# Shaping a nanobody against an acyl-CoA thioesterase

The surface covered by this nanobody belongs to an acyl-CoA thioesterase from Eubacteriales. Its helices present a tryptophan, a leucine and a methionine among polar neighbors, a strand adds a tyrosine and aliphatic side chains, and nearby loops carry charges. In the starting design, the binder's CDR2 loop lies against the helices, while CDR3 reaches toward the strand and loops.

Target sequence: MLKHKHDFEVQGYELDSFNHVNNAVYLNYLESARWNFFKDHGYLEFMMSERIYPVVIEAHIKYIRELKIFNKCTIETVWDIESNYIIANHNIRNKDTGLKVAKSTVKMALVSEEKIIQDIPENLKNKIKKTI

Starting nanobody: QVQLQESGGGLVQAGGSLRLSCAASGSISSFNAVGWYRQAPGKQRELVAHSFLYGITLYADSVKGRFTISRDNAKNTVYLQMNSLKPEDTAVYYCNARSFSIGAPPKDYWGQGTQVTVSS

The predicted pose of the binder on its target:
């Protein structure tokens, strides 16, 4: 299973009226981690050339600890394949305390102009499934 | 329907700079990728740069270090800062936006193009 790390710092963006990060924003941090993985592994070029795009169809998230402005975190993502779906297993930790912040599983499908759910190309399957 | 309109093209001497703008009639934050392609006479249209979500960018090798793509979601505008221009950069530059989501086919939108001419 392919692993990836992505660091972020909570920035000055709209906080809710209680001065903490809105729950929906956690999903944005996770999406940023997935897009950085696509950049790091050449999948941006693949998407643009092959016109085959990853889209989220399911997301499950467990909120463990709240985040405040300027908290520094790391997201570890473990990538897997289940049938014709690409699975991202995300774990967010606070870098300063080492404590868990959130855990999520995101299920993605590939879409193209010709198919609503595109079969996963064999070379992509091999990259995701190659040895730990 | 989203319409894209490029501006900022023109004639510039080699080593010079230009900034292209692409104004969208709708929200560019709804697109997964926005960017620039170019086409020189007698050549195929080629990728120049794309901006994705979260500040992620993709550049053609021929423009890396010279060109910078950026976007301003509040203004629904994509910019291409072109520095150290070369005669080889002469082309019509096209704005492109792509969206892909569950439940809908992927979509491409193209602007009409703006001419950039770099004289030696």
């Amino acid at each position: 299973m392919l692993k990836h790390k992505h660091d972020f710092e909570v920035q000055g963006y709209e906080l809710d009226s209680f001065n903490h990060v809105n729950n929906a924003v956690y999903l944005n941090y996770l999406e940023s981690a997935r897009w950085n993985f696509f950049k790091d592994h050449g999948y941006l070029e693949f998407m643009m050339s092959e016109r085959i795009y990853p889209v989220v169809i399911e997301a499950h998230i467990k909120y463990i600890r709240e985040l405040k402005i300027f908290n520094k975190c790391t997201i570890e993502t473990v990538w897997d394949i289940e049938s014709n779906y690409i699975i991202a297993n995300h774990n967010i930790r606070n870098k300063d305390t080492g404590l868990k912040v959130a855990k999520s599983t995101v299920k993605m499908a590939l879409v193209s102009e010709e198919k609503i759910i595109q079969d996963i190309p064999e070379n992509l399957k091999n990259k995701i499934k190659k040895t730990i | 329907q989203v319409q894209l309109q490029e501006s900022g093209g023109g004639l510039v001497q080699a080593g010079g700079s230009l900034r292209l703008s692409c104004a969208a009639s709708g929200s560019i934050s709804s697109f997964n990728a926005v960017g620039w392609y170019r086409q020189a006479p007698g050549k195929q249209r080629e990728l120049v740069a794309h901006s994705f979500l979260y500040g992620i960018t993709l550049y053609a090798d021929s423009v890396k270090g010279r060109f910078t793509i950026s976007r301003d979601n509040a203004k629904n505008t994509v910019y291409l800062q072109m520095n150290s221009l070369k005669p080889e950069d002469t082309a019509v530059y096209y704005c492109n936006a792509r969206s892909f989501s569950i439940g809908a086919p992927p979509k491409d939108y193209w602007g009409q193009g703006t001419q950039v001419t770099v004289s030696s």

Numbering runs sequentially along each chain, without an antibody scheme. Every structure here, and every gain, loss or lack of change, is estimated by computation rather than measured. All swaps are in the binder, and each variant is compared with the working design, the best one so far.

## R98->K and S101->I

Problem: What happens when CDR3 takes R98->K and S101->I together?

Solution: The pair is predicted to be strongly deleterious. R98 rests on target M48 and hydrogen-bonds to its backbone and to target Y53, while S101 only grazes target V55. The variant has no reliable placement. Lysine may be unable to reproduce arginine's hydrogen bonds, but the swaps cannot be judged separately.

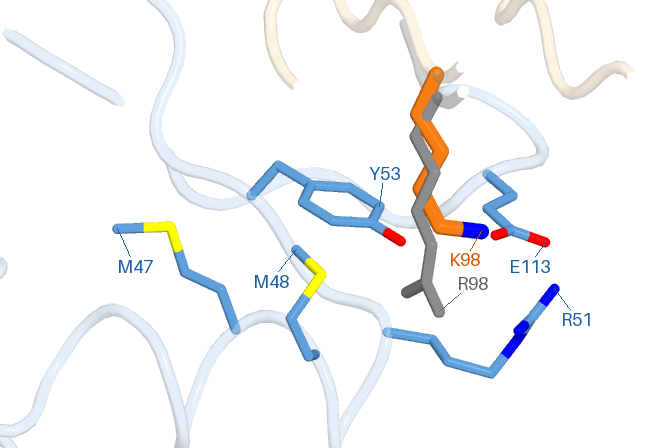
R98->K near target M48, R51 and Y53, with the old side chain gray, the new one orange and target residues blue. Each close-up shows one of several predicted models, with close polar atoms joined by dashes; the text goes by what most predictions agree on, which may be fewer bonds.

## Y54->H and I56->L

Problem: How does CDR2 respond to Y54->H with I56->L?

Solution: A strongly deleterious effect is predicted. Y54 lies against target N28, E31, S32 and W35, hydrogen-bonding to E31, and I56 meets target W35, N36 and K39. No dependable binding arrangement emerges afterward. Histidine's shorter reach or leucine's different branching could spoil the fit along this helix.

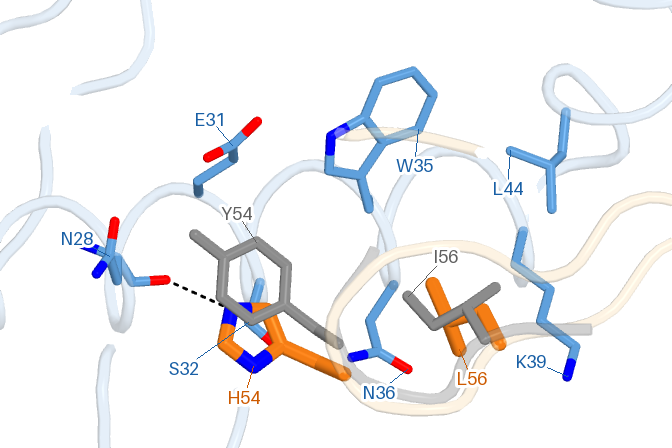
Y54->H and I56->L beside target E31, W35 and K39.

## F100->I

Problem: What follows from F100->I in CDR3?

Solution: This swap is predicted to be strongly deleterious. F100 contacts the rings of target W35 and Y53, whereas the isoleucine variant cannot be placed with confidence. Both side chains are hydrophobic, so a broad, flat ring may be what matters.

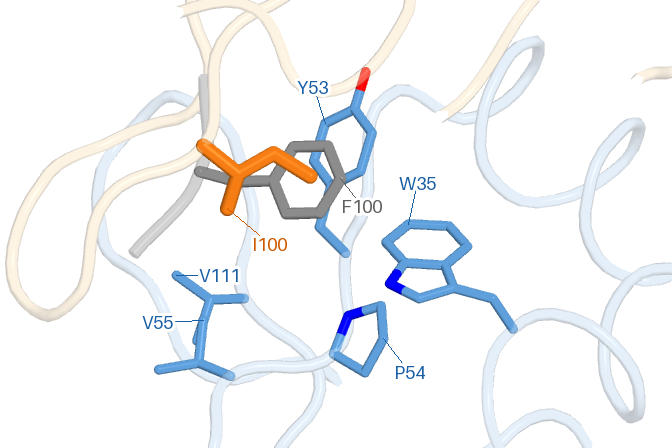
F100->I near target W35 and Y53.

## P106->S

Problem: Farther along CDR3, what does P106->S do?

Solution: The prediction is strongly deleterious. Proline sits against target Y53, S112 and E113, and with serine the binder's position becomes uncertain. A small polar side chain probably offers the target's tyrosine too little nonpolar surface.

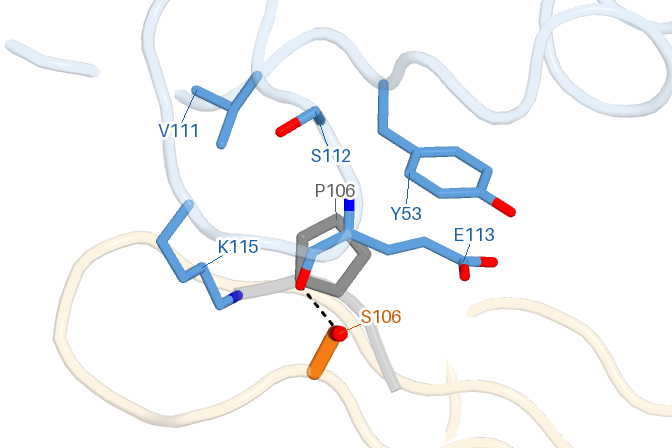
P106->S beside target Y53, S112 and E113.

## Y54->W

Problem: How does Y54->W, one aromatic for another, fare in CDR2?

Solution: It is predicted to be strongly deleterious. Tyrosine fits along the target helix and bonds to its E31, but the tryptophan variant yields no trustworthy complex. The larger ring may be harder to accommodate in this design.

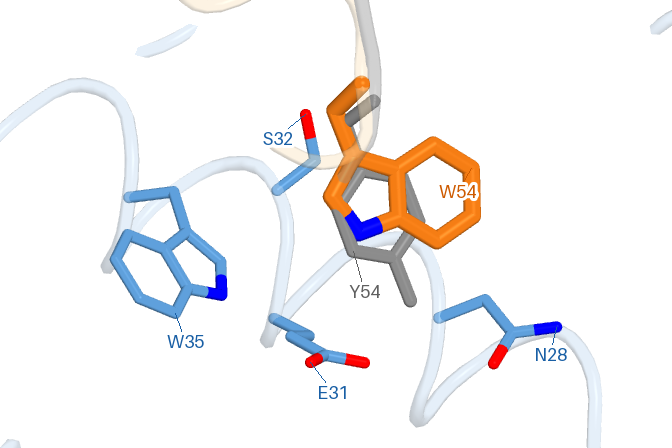
Y54->W near target N28, E31, S32 and W35.

## F100->M and S101->N

Problem: What comes of the adjacent CDR3 swaps F100->M and S101->N?

Solution: Together they are predicted to be strongly deleterious. The ring touching target W35 and Y53 becomes a flexible chain, the serine skimming target V55 becomes an amide, and no clear docking remains. This agrees with an aromatic preference at binder position 100, although asparagine may contribute.

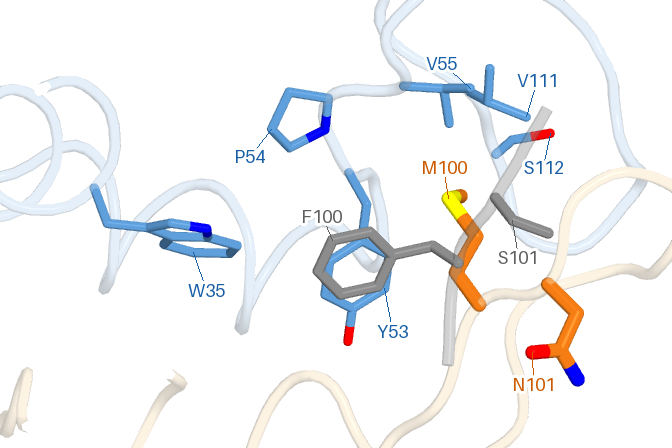
F100->M and S101->N near target W35, Y53 and V55.

## Y54->N and I102->Y

Problem: What if Y54->N in CDR2 accompanies I102->Y in CDR3?

Solution: The computed effect is strongly deleterious. Beforehand, Y54 bonds to target E31 and I102 lies on the strand at target V55 and I57. The variant's contacts are too uncertain to read. Asparagine may cover too little helix, or tyrosine may crowd the strand.

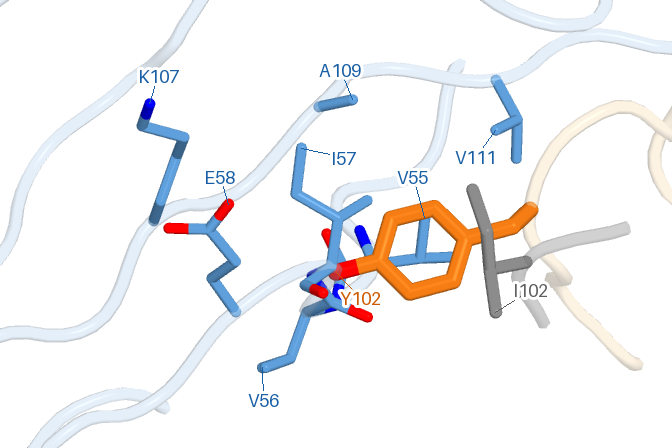
I102->Y near target V55 and I57, with the variant laid onto the earlier design's pose.

## D108->Y

Problem: What is the effect of D108->Y in CDR3?

Solution: This variant is predicted to be strongly deleterious. D108 forms a salt bridge with target R51 that neutral tyrosine cannot make, and the binder no longer settles convincingly. Since R51 also lies near binder R98, the aspartate plausibly eases repulsion between them.

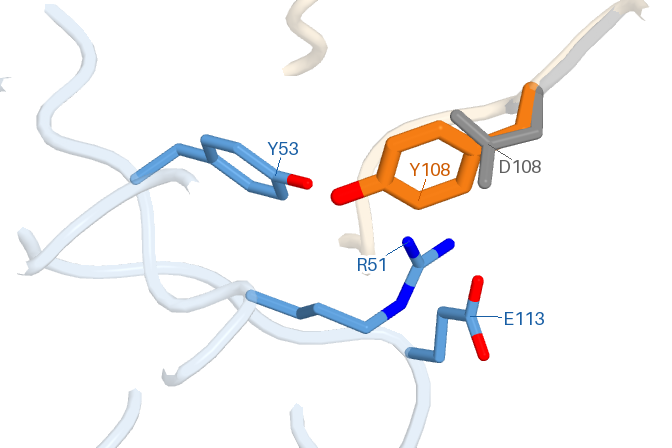
D108->Y near target R51, Y53 and E113, with the variant superimposed on the earlier pose.

## F100->W and I102->L

Problem: How does CDR3 fare with F100->W and I102->L?

Solution: The pair is predicted to be beneficial, and both swaps enter the working design. W100 retains the contacts with target W35 and Y53, while L102 keeps target I57 but gives up V55. A wider aromatic face may cover the target's rings more fully, though neither swap earns the credit alone.

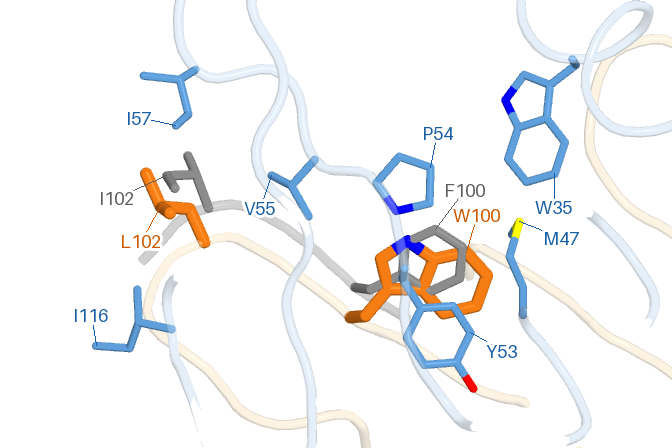
F100->W and I102->L among target W35, Y53, V55 and I57.

## L53->P

Problem: What does L53->P do in CDR2?

Solution: A beneficial effect is predicted, so the working design gains P53. Leucine only brushes target E31, whereas proline rests against target W35. Its compact ring adds nonpolar contact, and its restricted backbone may also steady the loop.

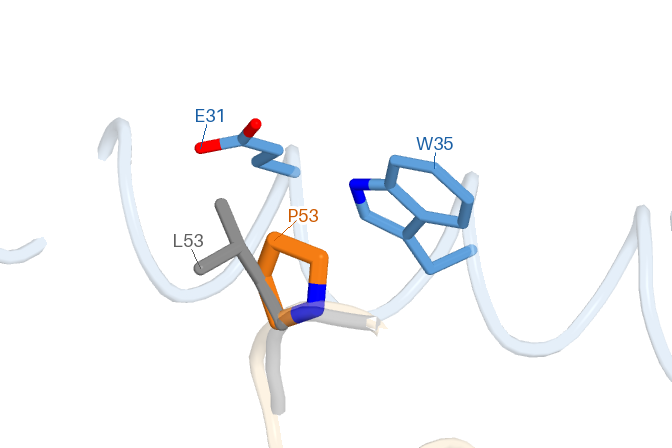
L53->P beside target E31 and W35.

## Y54->I and P105->L

Problem: Where do Y54->I in CDR2 and P105->L in CDR3 lead?

Solution: They are predicted to be strongly deleterious. Isoleucine lacks the ring and hydroxyl that Y54 presents to the helix around target E31. P105 hardly reaches target S112 and E113, though it could shape its loop. With no credible complex for the variant, the cause stays open.

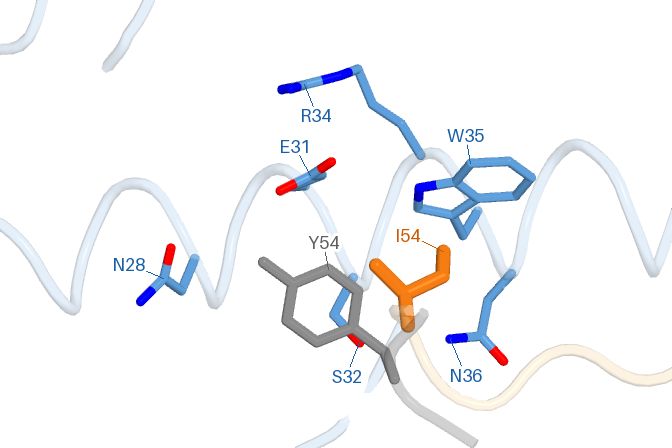
Y54->I near target E31, S32 and W35, with the variant overlaid on the earlier pose.

## F52->V and I56->N

Problem: What results from F52->V and I56->N, both in CDR2?

Solution: The predicted result is strongly deleterious. F52 spans target W35, L44 and M48, and I56 also leans on W35. After the swaps, the binding geometry is unresolved. Shrinking one side chain and making the other polar probably leaves this hydrophobic patch poorly covered.

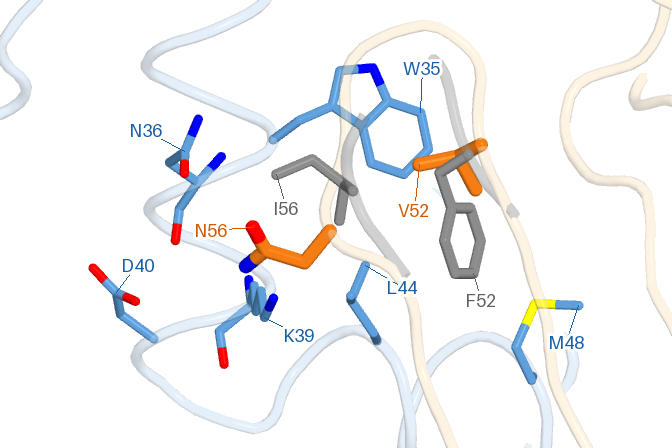
F52->V and I56->N near target W35, L44 and M48, with the variant set onto the earlier pose.

## I56->V and P106->V

Problem: What about a valine in each loop, I56->V and P106->V?

Solution: This combination is predicted to be beneficial, and both swaps are carried forward. V56 keeps target W35 and K39 but leaves N36. V106 keeps target Y53 and E113, losing proline's contact with target S112 and a backbone hydrogen bond to target R51. Meanwhile, binder R98 gains packing against target Y53. The loops may settle more comfortably, but the contacts alone do not explain the gain.

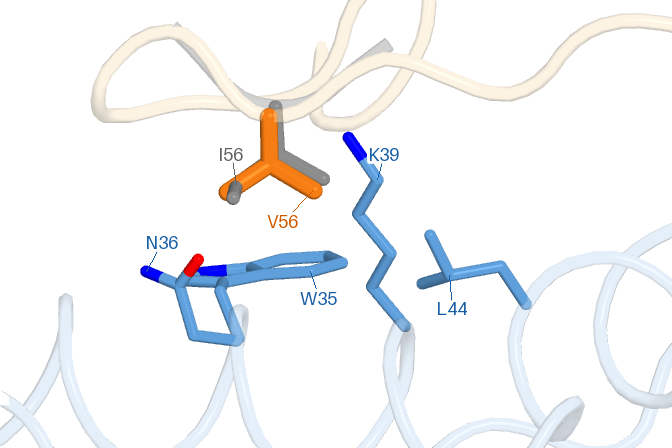
I56->V near target W35, N36 and K39.

## Y54->V and P105->K

Problem: How do Y54->V in CDR2 and P105->K in CDR3 compare with the working design?

Solution: They are predicted to be deleterious. V54 still touches target E31, S32 and W35, but loses N28 and the hydrogen bond to E31. Binder W100 also loses target M48. Like proline, K105 scarcely meets target E113 and E114, making the missing tyrosine the likelier, though unproven, cause.

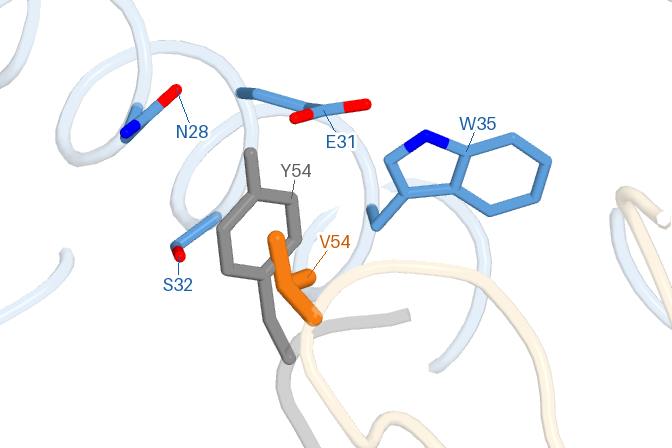
Y54->V beside target N28, E31, S32 and W35.

## F52->Y and Y54->W

Problem: What happens when CDR2 receives F52->Y and Y54->W?

Solution: The prediction is deleterious. Both new rings keep their predecessors' partners, including the hydrogen bond to target E31. Elsewhere, target M48 loses contact with binder A33 and R98, along with its backbone hydrogen bond to R98. The bulkier side chains may fit locally while nudging the rest of the binder away.

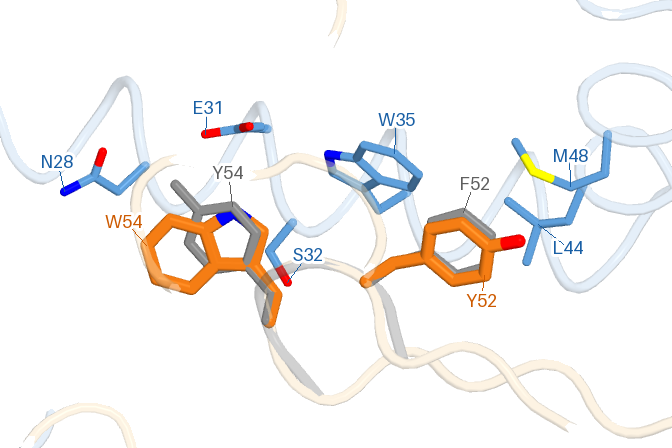
F52->Y and Y54->W near target E31, W35, L44 and M48.

## P53->D and L58->F

Problem: How does the design respond to P53->D and L58->F in CDR2?

Solution: These swaps are predicted to be strongly deleterious. P53 rests on target W35, and L58 on target L44 and E45, but neither replacement holds a consistent contact. The binder shifts, and its L102 loses target I116. A charge beside the tryptophan or extra bulk against the helix could be responsible.

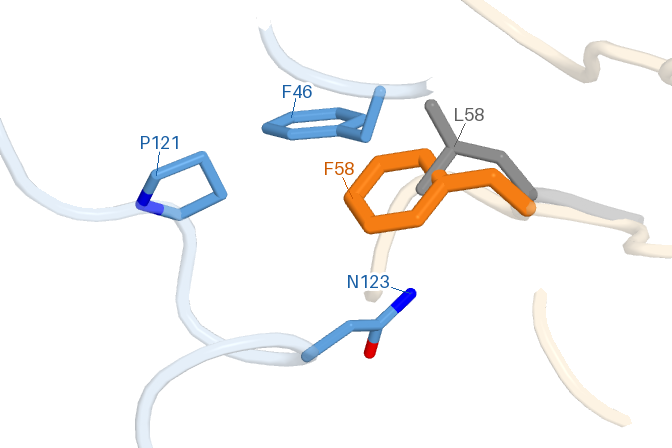
L58->F with target F46, P121 and N123, the old binder laid onto the new pose.

## F52->L

Problem: What does the CDR2 swap F52->L do by itself?

Solution: It is predicted to be strongly deleterious. Leucine still reaches target W35, L44 and M48, but binder A33 and W100 lose M48. Binder L58, W100 and V106 gain target M48, V111 and S112, respectively. This reshuffling hardly explains so large a drop, though phenylalanine may fill the patch better.

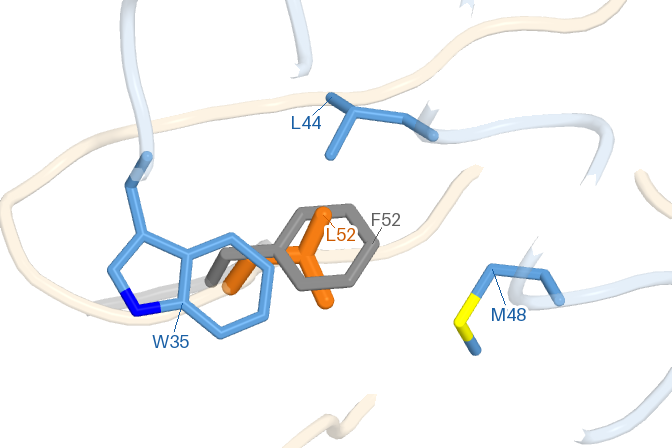
F52->L against target W35, L44 and M48.

## S101->T

Problem: What follows from S101->T in CDR3?

Solution: The swap is predicted to be about neutral, and the working design keeps serine. S101 makes only glancing contact with target V55, V111 and E113, and threonine just skims V55. An extra methyl group apparently matters little at this margin.

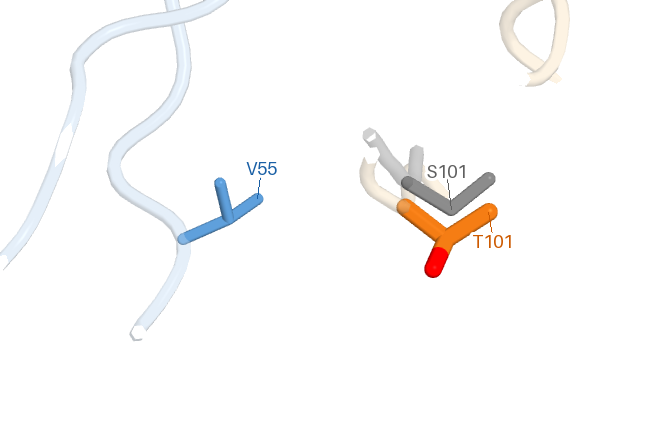
S101->T beside target V55.

## The resulting design and the target's preferences

The best design carries L53->P, I56->V, F100->W, I102->L and P106->V. Together these are predicted to be strongly beneficial relative to the start, with a confidently modelled interface.

Final nanobody: QVQLQESGGGLVQAGGSLRLSCAASGSISSFNAVGWYRQAPGKQRELVAHSFPYGVTLYADSVKGRFTISRDNAKNTVYLQMNSLKPEDTAVYYCNARSWSLGAPVKDYWGQGTQVTVSS

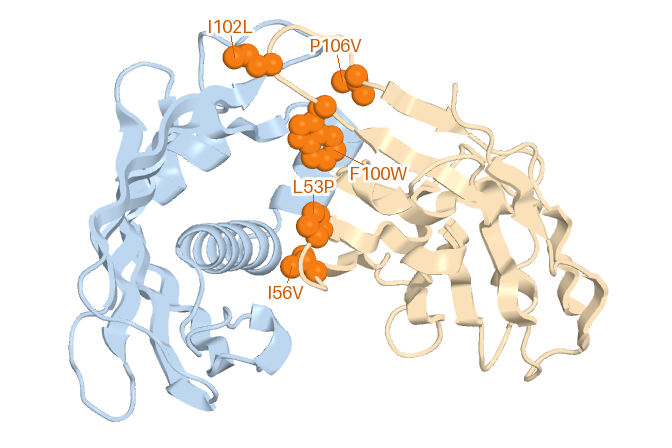
The whole final complex, with the target pale blue, the binder pale orange and side chains that differ from the start as orange spheres.

The predictions favor a binder that covers target W35, M48 and Y53 with aromatic rings: phenylalanine at binder position 52 and tryptophan at 100, supported by A33 and H50 against the methionine. Tyrosine is preferred at binder position 54, where it follows the helix and bonds to target E31.

Around these rings, the favored side chains are nonpolar and modest in size. Binder P53 and V56 meet target W35, L58 meets target L44 and E45, L102 ends up on target V55 and I116, and V106 meets target Y53 and E113. The favored polar anchors are binder R98, bonded to target Y53 and the M48 backbone, and binder D108, paired with target R51.

The predictions argue against aliphatic replacements at binder positions 52 and 100, serine at 106, and giving up the tyrosine at 54 or the salt bridge at 108. Polar residues at binder positions 53 and 56 also look unfavorable, though that evidence comes only from paired swaps.